# A helical minibinder against an anti-sigma factor antagonist

The surface covered by the binder was a largely hydrophobic patch of helices, bordered by loops and charged side chains, on an anti-sigma factor antagonist from Lachnospiraceae. The 80-residue minibinder lay against it with its second and third helices.

Target sequence: MEYELNGVNLIVHLPGELDHHSVRTLPQDIELLFGEYEIRRIIFDFSAVTFMDSSGIGAVLGRYKRMCERDGDITLYGMNRRTRKLLEMAGVGKLAAMYEKKEEALKR

Starting binder: PSFEDRVRELMRRLFRANGFSDAAQDERFDGAYKLAEMILEDQIERAGGKPLPRAEYERRLAAIVEDLMRTAIDVLKAQQ

Structure prediction before any mutation:
Amino acid sequence: MEYELNGVNLIVHLPGELDHHSVRTLPQDIELLFGEYEIRRIIFDFSAVTFMDSSGIGAVLGRYKRMCERDGDITLYGMNRRTRKLLEMAGVGKLAAMYEKKEEALKR
Amino acid sequence: PSFEDRVRELMRRLFRANGFSDAAQDERFDGAYKLAEMILEDQIERAGGKPLPRAEYERRLAAIVEDLMRTAIDVLKAQQ
Repeated sequence: MEYELNGVNLIVHLPGELDHHSVRTLPQDIELLFGEYEIRRIIFDFSAVTFMDSSGIGAVLGRYKRMCERDGDITLYGMNRRTRKLLEMAGVGKLAAMYEKKEEALKR
Repeated sequence: PSFEDRVRELMRRLFRANGFSDAAQDERFDGAYKLAEMILEDQIERAGGKPLPRAEYERRLAAIVEDLMRTAIDVLKAQQ
């Protein structure tokens, strides 16, 4: 999992399989970055994601709660059709804007 | 009661334990249940597609529903 900073945006490049193993360190990594940088938005890059389970959904939505506590937000981009369907069924579209491309997520 | 109905009642108890109404749970349960079925079907397909025994299928489905409904509770808390 790779992290990229762009102004006050933290871009999280998610792995191909979004599950309990792959997201295990995500909360800790993000908290360390909060301590070093001014971050007001987390942008989740789903471009590589081909599989997602409830642990993966929970980890992404756990960042929503954390960003609310910080008066920030989250956005997502790059979902394939099935991944977008799963996220919409999980109610993520009501919590976070979902874009096709990185450029859109950065402007918003 | 059906398996789905038993899971629904367990999730109502979970919501109540966290300060949320049956209505809040009921609004979310059907979607979470369908999503859990899709997730489990994906897991089965990735493992080779062999059918699971009914008891194992139900155990795993209930666990996925619970994970999704706990996430829904966390989201509800964040919106307060």

All structures and outcomes here were computed, and none was measured. Each round mutated the best design so far, called the reference.

## The edges of the interface

Round 1. Relative to the starting design, G31K was predicted to favor complex formation, and it became the reference. Gly31, in helix 2, had only grazed the target's Met89. Lys31 sat near the target's like-charged Lys94, which hardly explains a gain. The benefit may have been indirect: binder Leu35 and Leu68 now reached target Ile57, and binder Arg46 formed a salt bridge with Asp19.

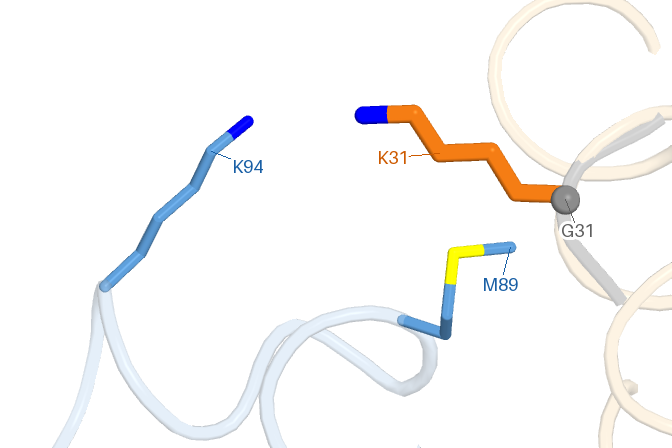
G31K beside target Met89 and Lys94, with the old side chain gray, the new one orange and target residues blue. Each close-up shows one of several predicted models, with close polar atoms joined by dashes; the discussion ignores those that don't recur across predictions.

Round 2. With D74L, predicted binding went up, and the mutation was kept. In helix 3, Asp74 had scarcely met the target's Lys65, whereas Leu74 packed against it. Lysine has a long hydrocarbon stem, which probably gave leucine a nonpolar surface to rest on.

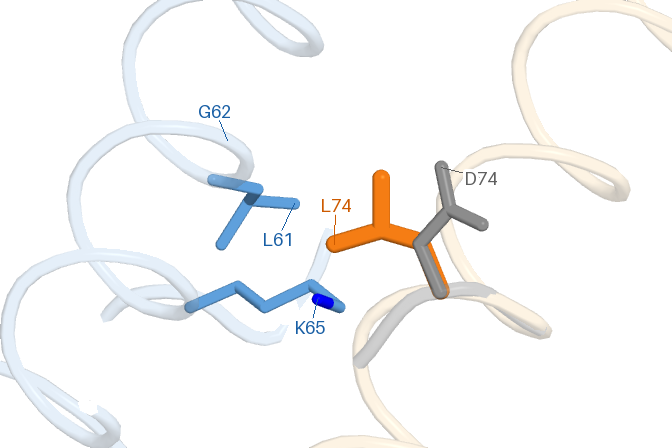
D74L with target Leu61, Gly62 and Lys65.

## The hydrophobic center and its rim

Round 3. Consider L35Y/R46Y, which greatly worsened modelled binding. Binder Leu35 had nestled among the target's Ile57, Leu86, Met89 and Ala90; tyrosine met only Lys85 and Met89, and the pose shifted. Tyr46 lost arginine's packing and its salt bridges to target Glu17 and Asp19. Either mutation could have been costly, and both were discarded.

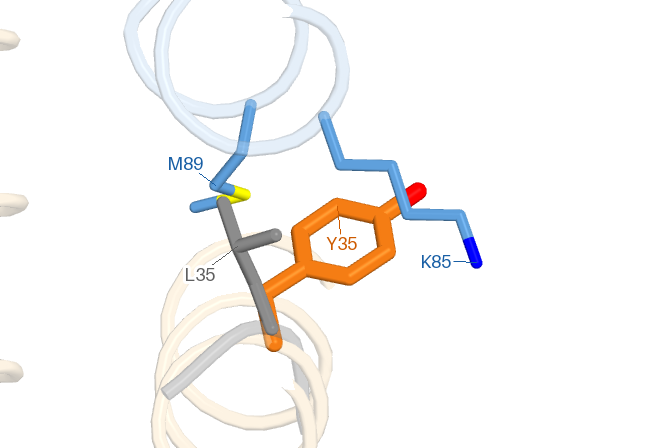
L35Y with target Lys85 and Met89, the old binder laid onto the new pose.

Round 4. Q79L fell far below the reference in predicted binding. In helix 3, Gln79 had brushed the target's Tyr64 and Leu95, while Leu79 packed against Tyr64. These contacts do not explain the loss.

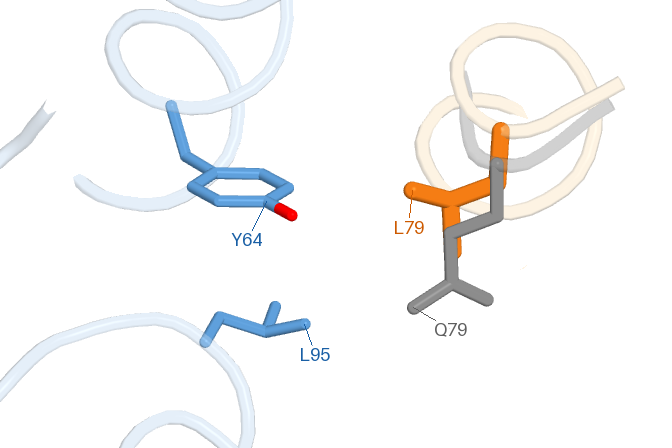
Q79L with target Tyr64 and Leu95.

## The polar patch around target Asp53 and Arg82

Round 5. The thing to know about I39D/L74N is that it left the predicted interaction about as strong, so the reference stayed. The pose, however, was different. Binder residue 39 traded packing on Asp53 and Ser54 for a salt bridge with Arg82. Asn74 left target Lys65 to pack on Gly58 and hydrogen-bond to the Ser54 backbone. The new polar contacts may have offset the lost packing.

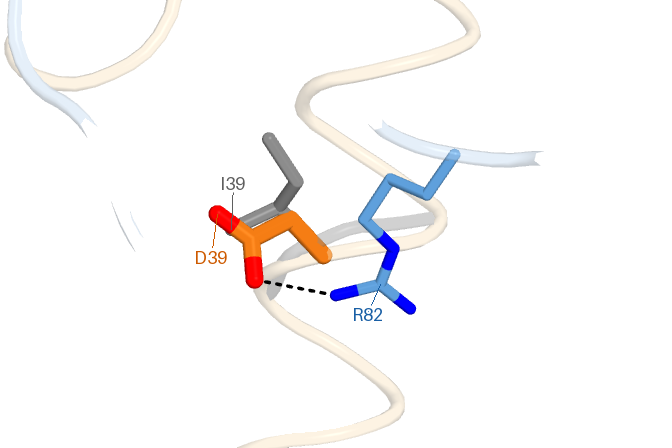
I39D with target Arg82, the old binder laid onto the new pose.

Round 6. Relative to the reference, M38I/Q43K was computed to strongly disfavor the complex. Binder Met38 had stretched across the target's Arg82, Lys85, Leu86 and Met89, with a backbone hydrogen bond to Arg82. The shorter, branched isoleucine kept only Met89. Lys43 retained glutamine's packing on target Phe51 and added a salt bridge to Asp53, but that did not rescue the pair.

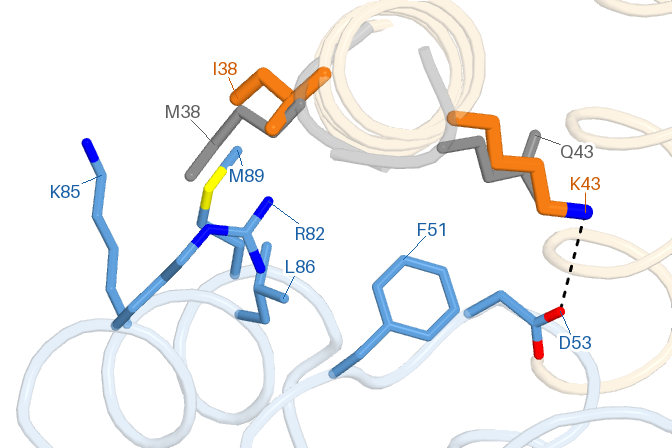
M38I/Q43K with target Phe51, Asp53, Arg82, Lys85, Leu86 and Met89.

Round 7. With K31Q/E41Y, predicted binding dropped sharply. The pair removed the binder's lysine near target Lys94 and the glutamate that had formed a salt bridge with Arg82. The variant could not be placed reliably on the target, so its contacts offered no explanation.

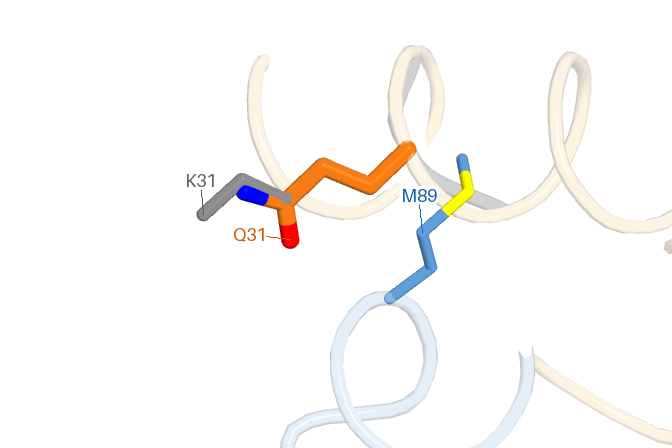
K31Q with target Met89, the variant laid onto the earlier design's pose.

Round 8. Consider D42M/A78V, which made expected binding much worse. Binder Asp42 had packed on Phe51 and paired with Arg82. Methionine touched Arg82 and Leu86 but could not supply the charge, and binder Met38 also lost its hold on Arg82. In helix 3, Val78 added target Tyr64 and Cys68 to alanine's contact with Lys65. The lost salt bridge was a plausible cause, although crowding by valine could not be excluded.

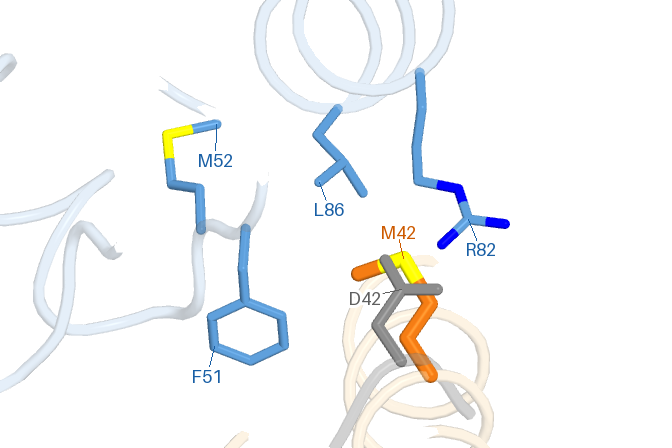
D42M with target Phe51, Met52, Arg82 and Leu86.

## Helix 3 along target Ser54 to Lys65

Round 9. D67Y/L74N underperformed the reference by a wide predicted margin, in a different pose. Binder Asp67 had hydrogen-bonded to Ser54; tyrosine instead bonded to the Met52 backbone and packed on Met52, Asp53, Ser54 and Leu86. Asn74 again left Lys65 for Ser54 and Gly58. Since round 5 had accommodated Asn74, suspicion fell on the bulky tyrosine, though it was never tested alone.

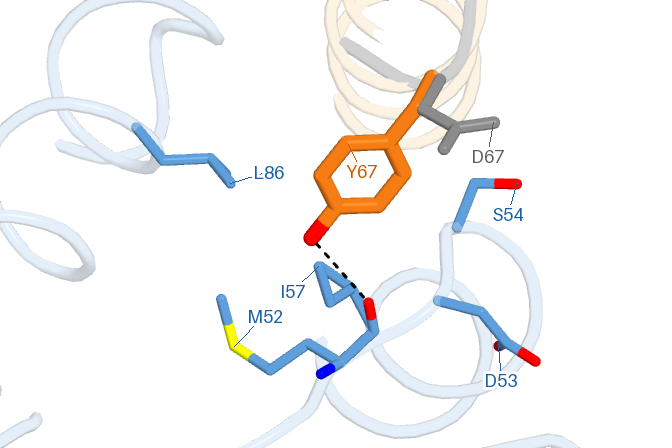
D67Y with target Met52, Asp53, Ser54, Ile57 and Leu86, the old binder laid onto the new pose.

Round 10. The thing to know about L35A/L74D is that it greatly weakened the modelled interaction. Ala35 reached only Met89 in the target's hydrophobic cluster, and Asp74 made little contact with Lys65, reversing round 2. Both helices had given up nonpolar packing, which probably accounted for the drop.

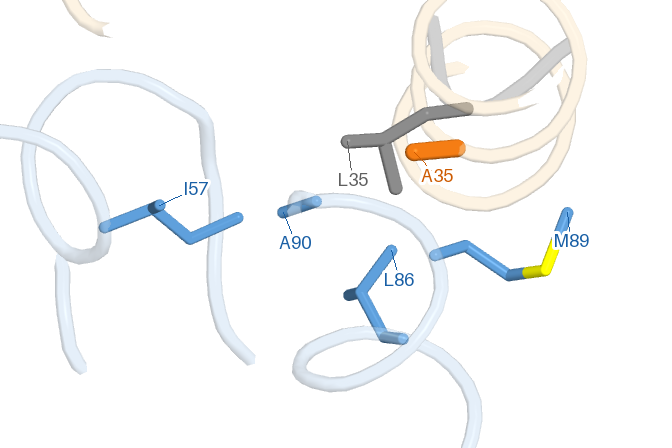
L35A with target Ile57, Leu86, Met89 and Ala90.

Round 11. Relative to the reference, L74I was predicted to disfavor complex formation. Both isomers packed on the target's Lys65, so the contacts did not distinguish them. Isoleucine branches closer to the backbone and may have fitted this helical site less comfortably.

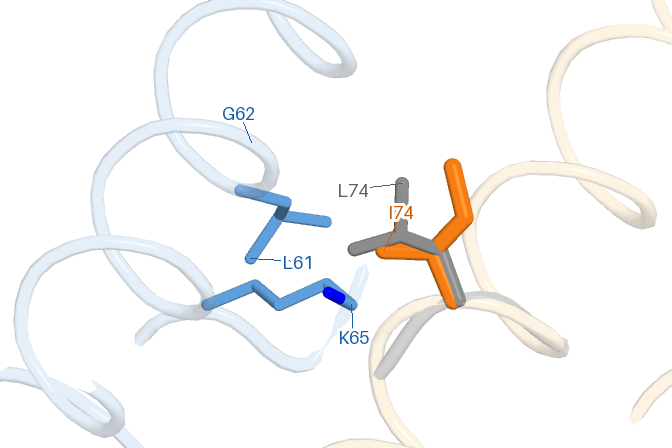
L74I with target Leu61, Gly62 and Lys65.

Round 12. With P1M/T71H, predicted binding rose, and this variant became the reference. Binder residue 1, in a loop, made no lasting target contact before or after. Thr71 had packed only on Leu61, whereas His71 also lay against Ile57 and Gly58 and hydrogen-bonded to the Ser54 backbone. Glycine leaves room for a flat ring and exposes the nearby backbone, so histidine was the likelier contributor, though the pair was not separated.

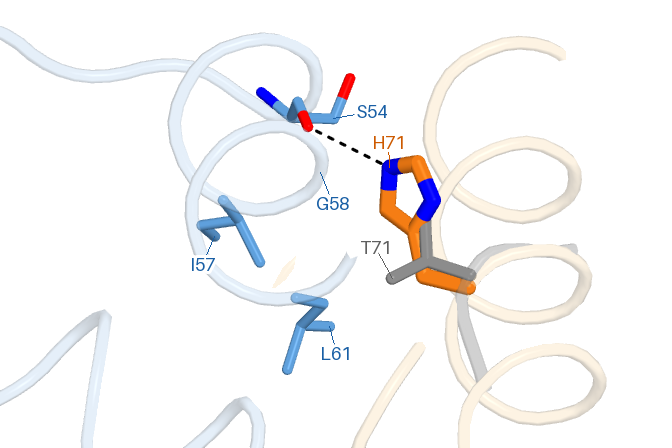
T71H with target Ser54, Ile57, Gly58 and Leu61.

## Helix 2 from target Phe51 to Met89

Round 13. Consider R28Y/Q43K, which substantially worsened computed binding. Binder residue 28 had no stable target contact in either form. Lys43 again kept Phe51 and paired with Asp53, while binder Arg46 lost its bridge to Asp19. Both variants carrying Lys43 had fared badly, which cast doubt on it without isolating its effect.

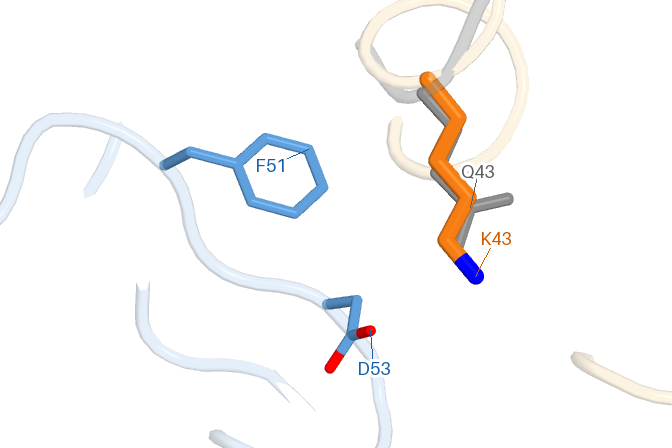
Q43K with target Phe51 and Asp53.

Round 14. L35A alone underperformed the reference in predicted binding. Leucine had packed on the target's Leu86, Met89 and Ala90, while alanine merely skimmed Leu86 and Met89. Binder Ile39 picked up Leu86, but Met38 lost Met89. Alanine was apparently too small to fill the site.

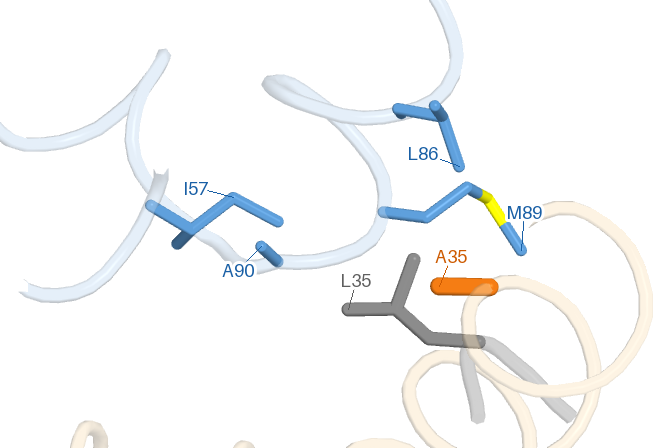
L35A with target Ile57, Leu86, Met89 and Ala90.

Round 15. The thing to know about L35A/M38L is that it severely weakened the predicted interaction. Ala35 again made only glancing contact. Leu38 kept methionine's contacts with target Arg82, Lys85 and Leu86 but missed Met89, and binder Leu74 came off Lys65. The loss exceeded that of L35A alone, suggesting that methionine's length and flexibility mattered, at least alongside Ala35.

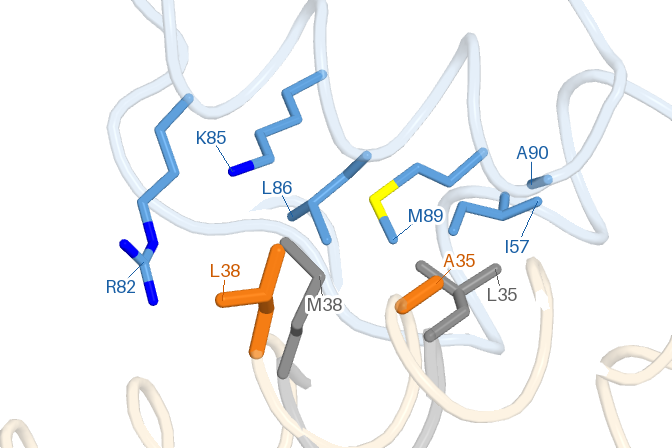
L35A/M38L with target Ile57, Arg82, Lys85, Leu86, Met89 and Ala90.

Round 16. Relative to the reference, L35Y/L74D was expected to strongly disfavor the complex. Tyr35 packed on target Lys85, Leu86 and Met89 but not Ala90, and binder Met38 lost Lys85 and Leu86, as though displaced by the ring. Asp74 left Lys65 and only grazed Leu61. Since aspartate had already compared poorly with leucine there, tyrosine could not take all the blame.

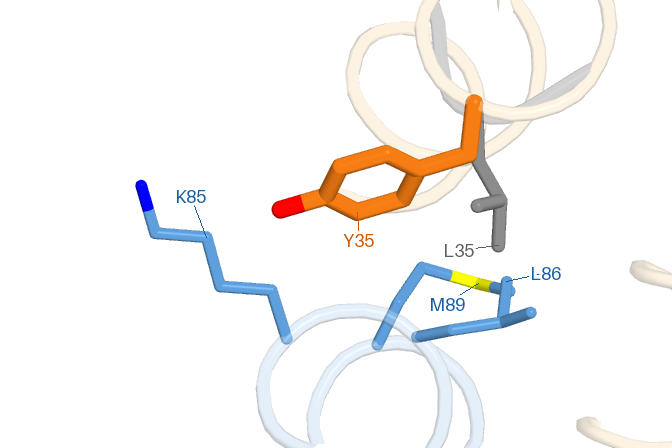
L35Y with target Lys85, Leu86 and Met89, the old binder laid onto the new pose.

## What the target wants from a binder

The best design came from round 12 and carried P1M/G31K/T71H/D74L. Its predicted binding was far better than the starting design's, and its interface was modelled with confidence.

Final binder: MSFEDRVRELMRRLFRANGFSDAAQDERFDKAYKLAEMILEDQIERAGGKPLPRAEYERRLAAIVEDLMRHAILVLKAQQ

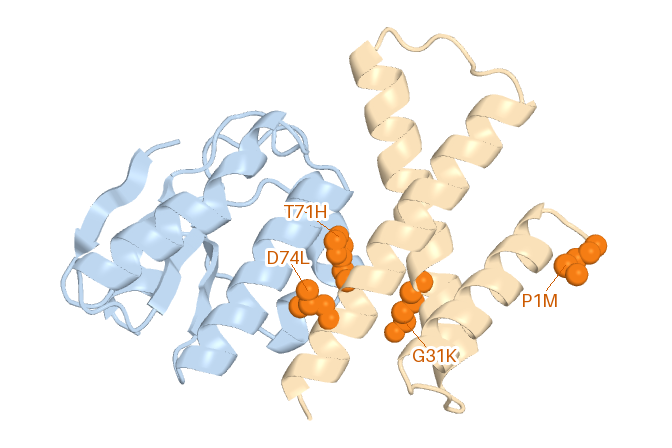
The final complex, with the target pale blue, the binder pale orange and side chains that differ from the start as orange spheres.

On binder helix 2, the predictions favored medium-sized leucine at 35 and flexible methionine at 38, covering the target's Leu86 and Met89. Beside them, they favored keeping complementary charges: Asp42 against target Arg82, and Arg46 against Glu17 and Asp19. Lysine was preferred to glycine at 31, for uncertain reasons.

On binder helix 3, they favored a small hydrogen-bonding residue at 67 facing Ser54, histidine at 71 over Gly58, and leucine at 74 against Lys65. Leu68 and Val75, never mutated, completed the nonpolar face.

The predictions argued against alanine at 35, aspartate or isoleucine at 74, and leucine at 79. On the weaker evidence of paired mutations, they also discouraged tyrosine at 35 or 67, branched residues at 38, lysine at 43, and removing the binder's salt bridges. Extra contacts often accompanied worse predicted binding, so a new side chain was best judged by its fit and by what its neighbors lost.